User: A histidine near the end of a target helix offers a binder both its ring and its backbone. The target is the bacterial ribonuclease VapC, and the binder is a 73-residue minibinder.

Target sequence: MYLIDTNTFSDAHKGVPEPVAWLSSVDSGSVYLSVITLGEIERGIEMVRASKPAKARELEKWLQTLRQENGDRILPITEDVALEWGRLSARHRRGEADALIAATAIVHGLTVVTRNIADFDGTGVAVLNPWSDAPA

Starting binder: SELEQMEESLRIILAAIAKQRRQVVEAKRALAAGGALSPRGETPEELRQRIQRLKDKLAWERKLAAHIKRLMQ

The two are predicted to dock like this:
Amino acid sequence: MYLIDTNTFSDAHKGVPEPVAWLSSVDSGSVYLSVITLGEIERGIEMVRASKPAKARELEKWLQTLRQENGDRILPITEDVALEWGRLSARHRRGEADALIAATAIVHGLTVVTRNIADFDGTGVAVLNPWSDAPA
Amino acid sequence: SELEQMEESLRIILAAIAKQRRQVVEAKRALAAGGALSPRGETPEELRQRIQRLKDKLAWERKLAAHIKRLMQ
Repeated sequence: MYLIDTNTFSDAHKGVPEPVAWLSSVDSGSVYLSVITLGEIERGIEMVRASKPAKARELEKWLQTLRQENGDRILPITEDVALEWGRLSARHRRGEADALIAATAIVHGLTVVTRNIADFDGTGVAVLNPWSDAPA
Repeated sequence: SELEQMEESLRIILAAIAKQRRQVVEAKRALAAGGALSPRGETPEELRQRIQRLKDKLAWERKLAAHIKRLMQ
């Protein structure tokens, strides 16, 4: 069971081959998202809304679709996740989104799917990098 | 280029779809024979579960292929 990070999921949406191939290789029911990923996508939409309104509308349609299709596989920040986030954040300086994703994965026993495996060093979370097995 | 990436992604997905469609045909054939032809020694219930997983995966991959095709337009 997997928790895909925001950047890997966004790259798959853009058609980047390695995360696309990985998503094609696994059961769709085995892939989870964090609500933090939804928030990061929404932030990206807001950042381009004024300058690229057509792109913002396209990204809004994507966000709506992924919310509809993933349902219960979009994991909230629960009390247990917040407590685990606090433990992780006390030990290491890391981005808050990465720490929340790691905490979510630990509480739910998930493998984090990310290109940046070093960002999860010291958390004890299992990680997988779809780019490390790139085709010849 | 982005177009070359999308073309590679689509090729990968379409190859996976073709492989898994063949696996569905094989599993259905084994199920019709009560599991006797299963190369994995699966029971009928295990075959039904594998067929369902393959169908769910095909549905997912077809959506992803359609999405990549839209990006290429």

How do they meet?

Model: That histidine, target His13, hydrogen-bonds to binder His67. The binder's first helix lies against target Gly15, Pro17, Val20 and Ala21, while its second also reaches target Lys14, Leu23, Ser24 and Glu69. All structures and binding outcomes here are computed, and none is measured.

User: Binder Trp60 rests on target Leu23. Is p.Trp60Phe predicted to weaken or strengthen the grip?

Model: Neither; the predicted grip is essentially unchanged, so the start remains the working design. Phe60 touches target Leu23 and Ser28, suggesting that the smaller ring is enough.

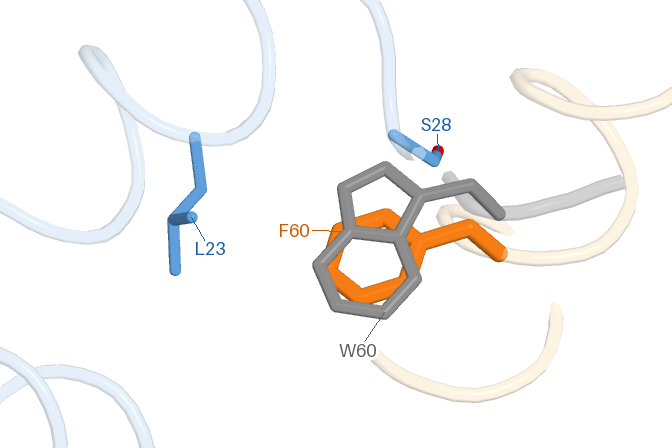
The p.Trp60Phe site, with the old side chain gray, the new one orange, and target Leu23 and Ser28 blue. Dashes in these pictures mark polar contacts in a single prediction; the discussion ignores those that don't recur across predictions.

User: Binder Glu61 grazes target Ser24, next to the binder's Trp60. Is the interaction likely to be reinforced by p.Trp60Val with p.Glu61Asn?

Model: Yes, likely greatly reinforced, and this becomes the working design. Val60 gives up target Leu23 and only brushes Ser28, but binder Asn61 and Gln20 both hydrogen-bond to the target's Ser24 backbone. Those bonds may explain the gain, though this candidate alone cannot separate the mutations.

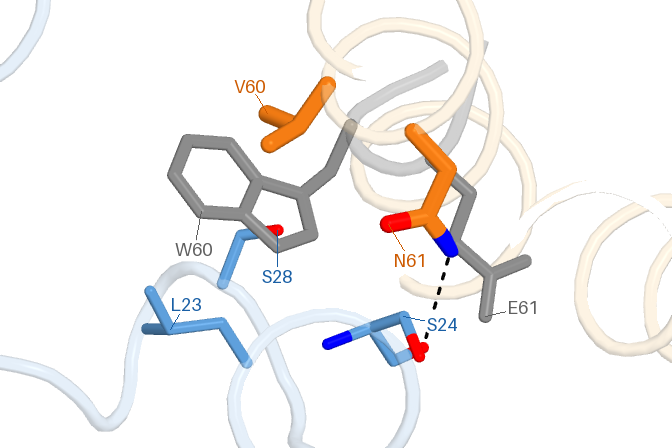
Mutations p.Glu61Asn and p.Trp60Val beside target Leu23, Ser24 and Ser28.

User: Binder Ile12 sits against target Ala21, and binder Leu71 against target Lys14. How does predicted binding shift, if at all, with p.Ile12Val and p.Leu71His?

Model: It shifts sharply downward in the prediction, and the binder cannot be placed reliably. Both mutations reduce hydrophobic surface, but either could be responsible.

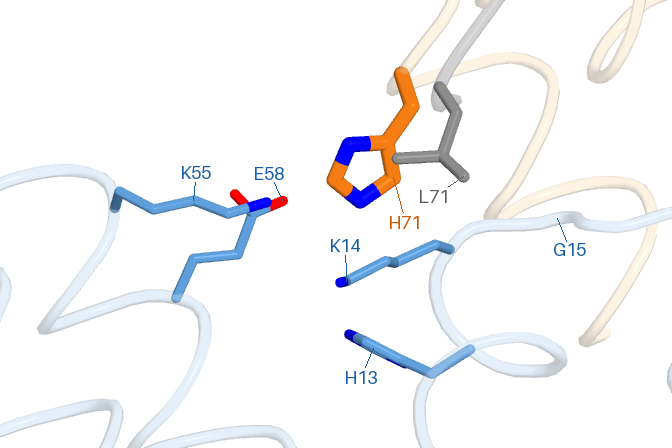
Mutation p.Leu71His among target His13, Lys14, Gly15, Lys55 and Glu58.

User: Binder Glu8 touches target Pro17, while binder Leu64 skims target Ala12 and Val20. Tell me whether p.Glu8Phe with p.Leu64Tyr leaves predicted binding better or worse than the working design's.

Model: Worse, as modelled. Phe8 keeps target Pro17, Tyr64 meets target Ala12 and Val20 and bonds to the Ala12 backbone, and binder Lys57 bonds to target Ser28. These added contacts do not explain the decline.

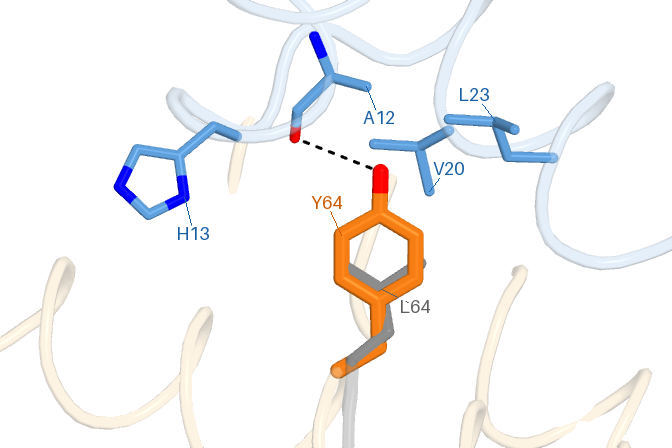
Mutation p.Leu64Tyr with target Ala12, His13, Val20 and Leu23.

User: Binder Ile12 contacts target Ala21, and binder Asn61 bonds to target Ser24. Are p.Ile12Pro and p.Asn61Tyr together expected to weaken or strengthen the grip?

Model: They weaken the predicted grip severely, leaving no dependable pose. Proline may disrupt the first helix, and tyrosine probably cannot reproduce asparagine's short-reach hydrogen bond.

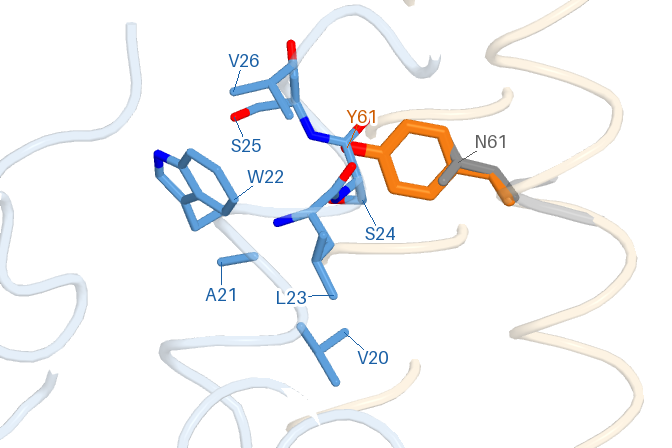
Mutation p.Asn61Tyr, laid onto the earlier design's pose, with target Val20 through Val26.

User: Binder Leu71 leans on target Lys14. Is p.Leu71Ala alone likely to reinforce the interaction?

Model: No, it is likely badly undermined. Ala71 makes no lasting target contact. Leucine's length probably lets it cover the hydrocarbon part of the lysine, which a methyl group cannot reach.

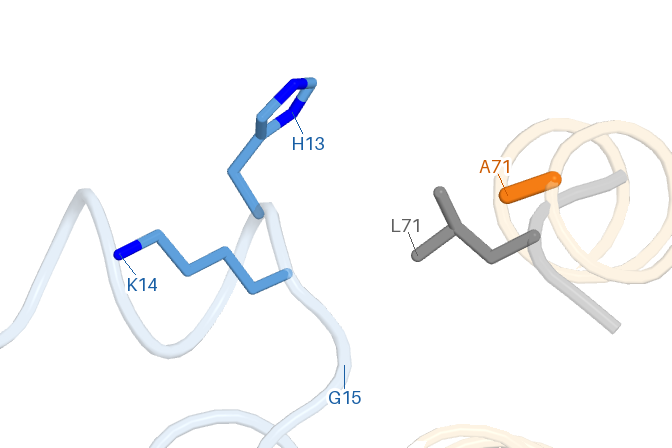
Mutation p.Leu71Ala beside target His13, Lys14 and Gly15.

User: Binder Lys57 bonds to the target's Ser25 backbone, and binder His67 to both the backbone and side chain of target His13. How does modelled binding shift with p.Lys57Ser and p.His67Phe?

Model: Modelled binding falls steeply, and the binder's placement is uncertain. Phenylalanine lacks histidine's hydrogen-bonding nitrogens, a plausible cause, although the serine may contribute.

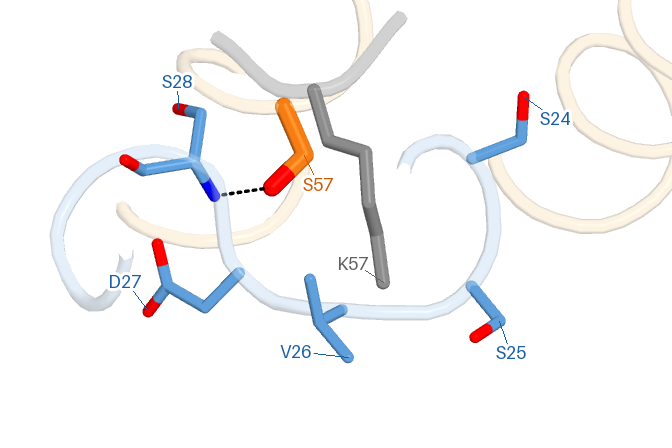
Mutation p.Lys57Ser with target Ser24 through Ser28.

User: Returning to binder Leu71 on target Lys14, tell me whether p.Leu71Tyr leaves predicted binding better or worse.

Model: Far worse, with no trustworthy predicted arrangement. Since alanine also fares poorly, the position seems to need leucine's particular size and nonpolar shape.

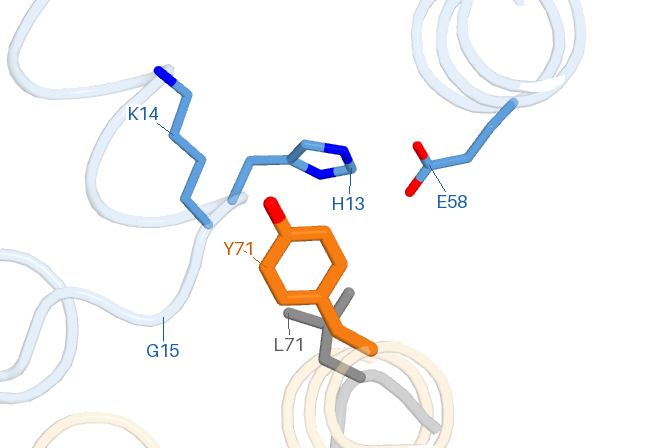
Mutation p.Leu71Tyr among target His13, Lys14, Gly15 and Glu58.

User: Binder Arg53 lies against target Asp27. Does p.Arg53Ile weaken or strengthen the computed grip?

Model: It weakens the computed grip. Ile53 still touches target Asp27, and binder Lys57 joins it there. Removing a positive charge beside this acidic loop residue is the likely cost.

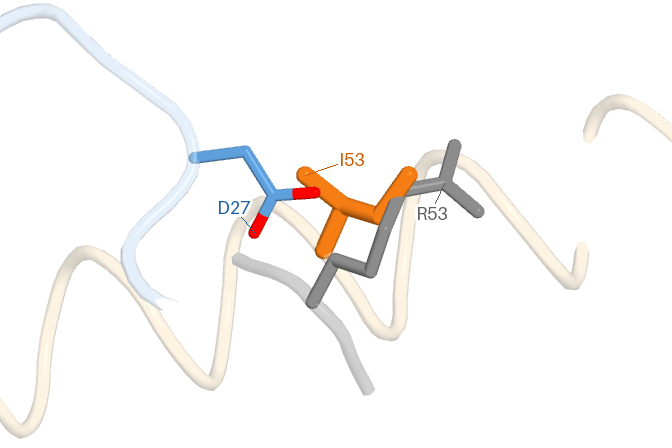
Mutation p.Arg53Ile next to target Asp27.

User: Binder Val60 only just reaches target Ser28. Is the interaction likely to be reinforced by p.Val60Phe?

Model: Yes, likely strongly reinforced, making this the working design. Phe60 reaches target Leu23, and binder Lys57 gains contacts with target Asp27 and Ser28. The ring's packing may help, as may removing valine, whose branching near the backbone suits helices poorly. This candidate differs from the earlier p.Trp60Phe candidate only by Asn61, which singles out that asparagine as beneficial.

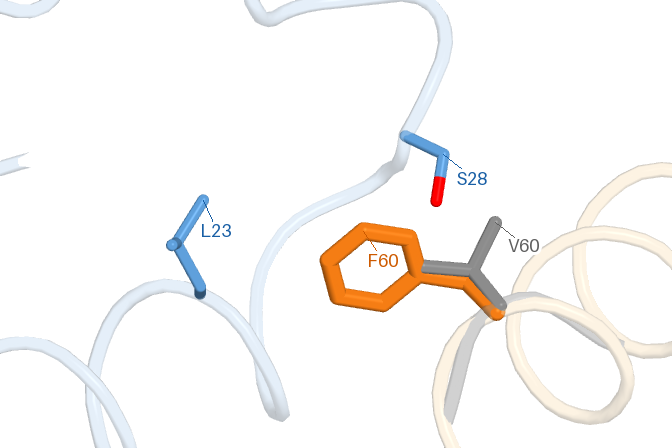
Mutation p.Val60Phe with target Leu23 and Ser28.

User: Binder Glu8 meets target Pro17, and binder Leu64 lightly touches target Ala12 and Val20. How does predicted binding shift with p.Glu8His and p.Leu64Gly?

Model: It is predicted to shift far downward. His8 retains target Pro17, but Gly64 holds no steady contact. Binder Ser9 loses its packing against target Gly15, and binder Lys57 a bond to target Ser28. Glycine may loosen the second helix, though its effect is not isolated.

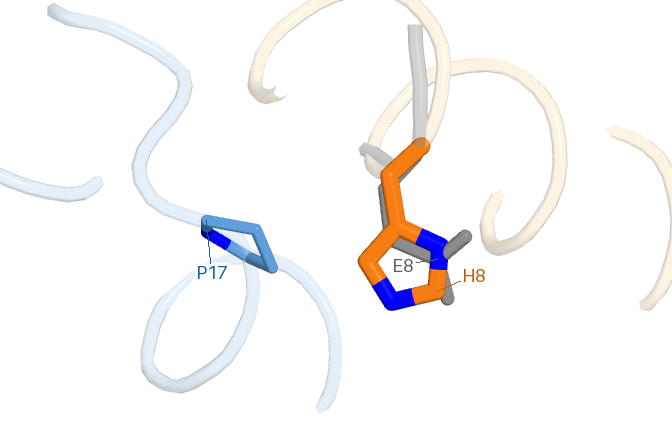
Mutation p.Glu8His beside target Pro17.

User: Binder Lys57 now bonds to target Ser28 and the backbones of Leu23 and Val26, also touching Ser24 and Asp27. Binder Leu58 has no stable target contact. Tell me whether p.Lys57Thr with p.Leu58Ile leaves expected binding better or worse.

Model: Better, by prediction, and both mutations enter the working design. Thr57 bonds to the target's Ser28 backbone, while Ile58 stays off the interface. Binder Arg53 gains a salt bridge to target Asp27, and binder Ile12 and Ala16 gain target Val20 and Ser24 respectively, although binder His67 loses its bond to the target's His13 side chain. The pair may let the helices settle differently.

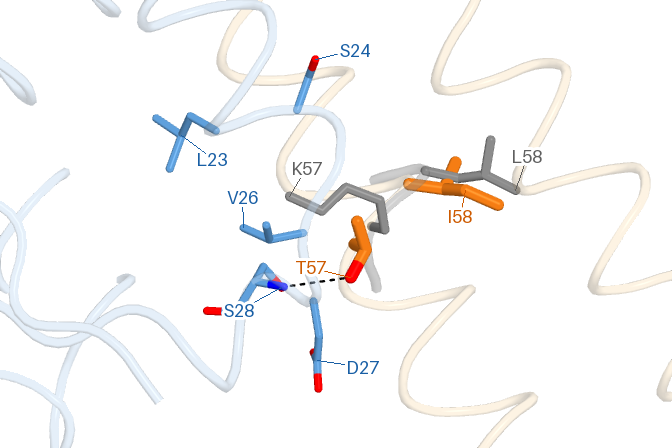
Mutations p.Lys57Thr and p.Leu58Ile with target Leu23, Ser24, Val26, Asp27 and Ser28.

User: Binder Ile68 covers target Gly15. Is p.Ile68Ser predicted to weaken or strengthen the grip?

Model: It weakens the predicted grip. Ser68 makes no persistent contact, and binder Ile12, Leu64 and His67 lose packing against target Val20, His13 and Trp62 respectively. Binder His67 regains its bond to target His13 and binder Gln5 reaches target Val16, without compensating. Glycine leaves its backbone exposed, which probably suits a bulky nonpolar partner.

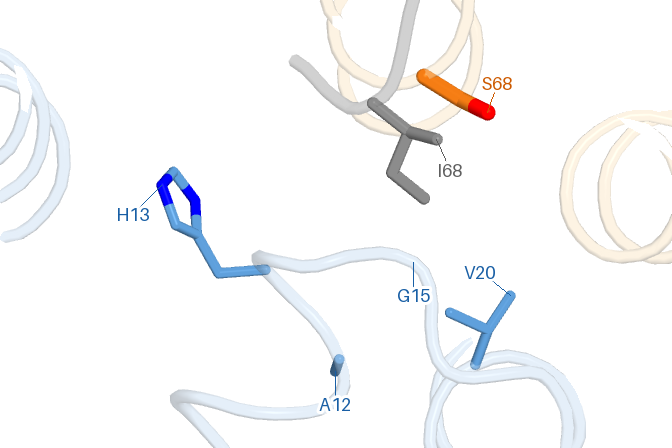
Mutation p.Ile68Ser among target Ala12, His13, Gly15 and Val20.

User: Binder Gln5 touches target Pro17. Binder Ser9 nestles against target Gly15 and Val20, bonding to the glycine's backbone. Are p.Gln5Met and p.Ser9Met likely to reinforce the interaction?

Model: No, it is likely severely undermined, and no convincing pose emerges. Methionine may be too long for the space at binder position 9, but the two effects cannot be separated.

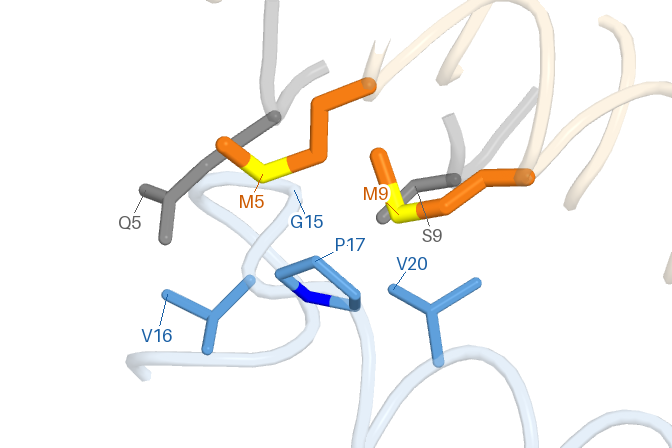
Mutations p.Ser9Met and p.Gln5Met with target Gly15, Val16, Pro17 and Val20.

User: Binder Ser9 has that bond to target Gly15, and binder Phe60 rests on target Leu23 and Ser28. How does computed binding shift with p.Ser9Ala and p.Phe60Gln?

Model: Computed binding hardly shifts, so the working design stays. Ala9 fits against target Gly15 and Val20 without the hydrogen bond, and Gln60 keeps only target Ser28. Neither that bond nor the ring appears essential here.

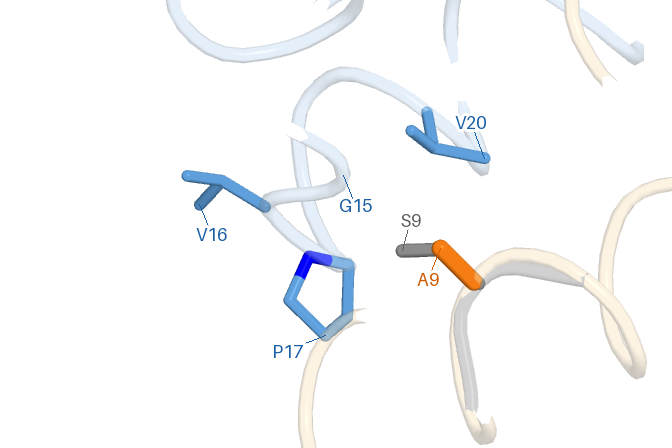
Mutation p.Ser9Ala beside target Gly15, Val16, Pro17 and Val20.

User: Binder Lys63 forms a salt bridge with target Glu69, one turn from where binder Phe60 meets target Leu23. Tell me whether p.Phe60Ala with p.Lys63Ser leaves predicted binding better or worse.

Model: Neither; predicted binding looks about equal, and the pair is not kept. Ala60 grazes target Ser28, while Ser63 hydrogen-bonds to target Glu69, perhaps replacing the bridge. Tolerance of alanine suggests that valine's drawback at position 60 is more its shape than its size, though the surrounding sequence differs.

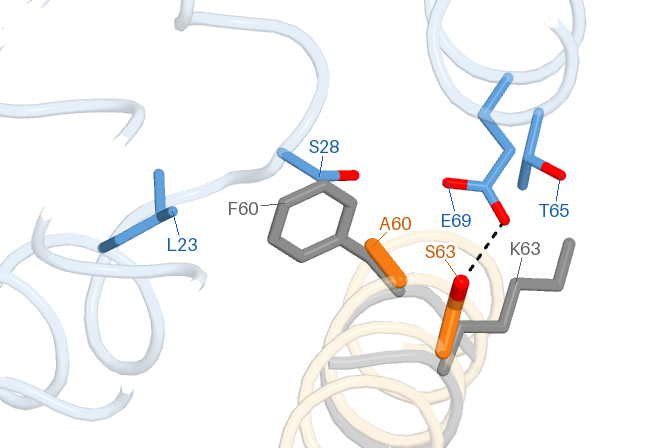
Mutations p.Lys63Ser and p.Phe60Ala with target Leu23, Ser28, Thr65 and Glu69.

User: Binder Glu8 lies on target Pro17, and binder Asp56 brushes target Ser28. Do p.Glu8Gln and p.Asp56Ser weaken or strengthen the modelled grip?

Model: Neither; the modelled grip is essentially unchanged, and the working design stands. Both new residues keep the old contacts, so these negative charges seem dispensable.

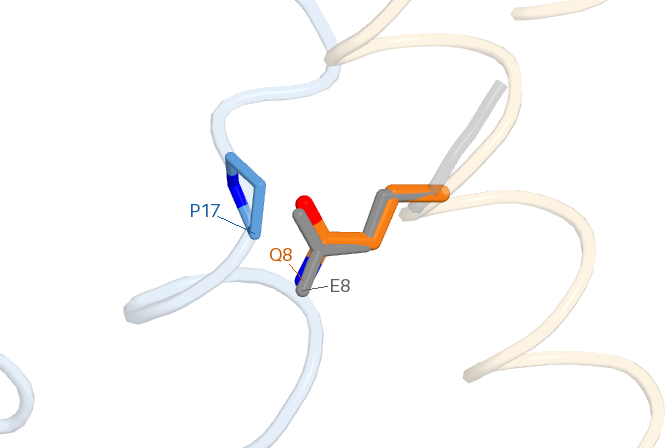
Mutation p.Glu8Gln next to target Pro17.

User: Binder Ser9 bonds to target Gly15, and binder Arg53 pairs with target Asp27. Is the interaction likely to be reinforced by p.Ser9Pro with p.Arg53Leu?

Model: No, likely greatly undermined. Both positions keep their packing, but the hydrogen bond and salt bridge disappear, and binder Gln5 leaves target Pro17. Helix distortion by proline and the lost charge could both contribute.

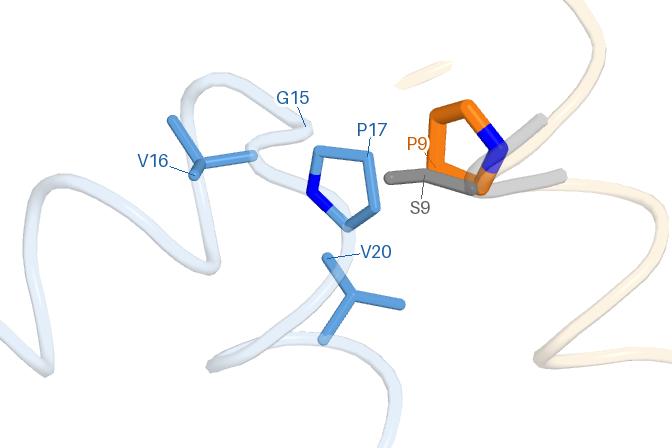
Mutation p.Ser9Pro with target Gly15, Val16, Pro17 and Val20.

User: Which candidate ranks highest overall?

Model: The working design carrying p.Lys57Thr, p.Leu58Ile, p.Trp60Phe and p.Glu61Asn. It is predicted to bind far better than the start, with a confidently modelled interface.

Its sequence: SELEQMEESLRIILAAIAKQRRQVVEAKRALAAGGALSPRGETPEELRQRIQRLKDTIAFNRKLAAHIKRLMQ

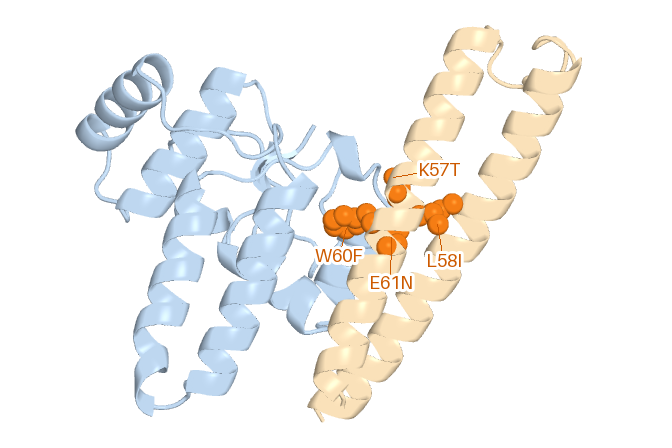
The whole final complex, with the target pale blue, the binder pale orange, and side chains that differ from the start as orange spheres.

User: What does this target want from a binder?

Model: Around target His13, Lys14 and Gly15, the predictions favor nonpolar cover from binder Leu71 and Ile68, each supported by single mutations. They also favor keeping binder His67 for hydrogen bonding and Ile12 and Leu64 for packing, though that evidence comes from paired mutations.

Along target Ser24 to Ser28, they favor polar partners: binder Asn61 for the Ser24 backbone, positive Arg53 for Asp27, and Thr57, assessed only alongside Ile58, for the Ser28 backbone.

Binder position 9 appears to suit a small residue, serine or alanine. Position 60 accepts aromatic rings and, in paired mutations, glutamine or alanine, while the charges at 8, 56 and 63 seem optional.

The predictions argue against valine at binder position 60, small or aromatic replacements at 71, serine at 68 and a nonpolar residue at 53. Less directly, they also warn against introducing proline or glycine into the contacting helices.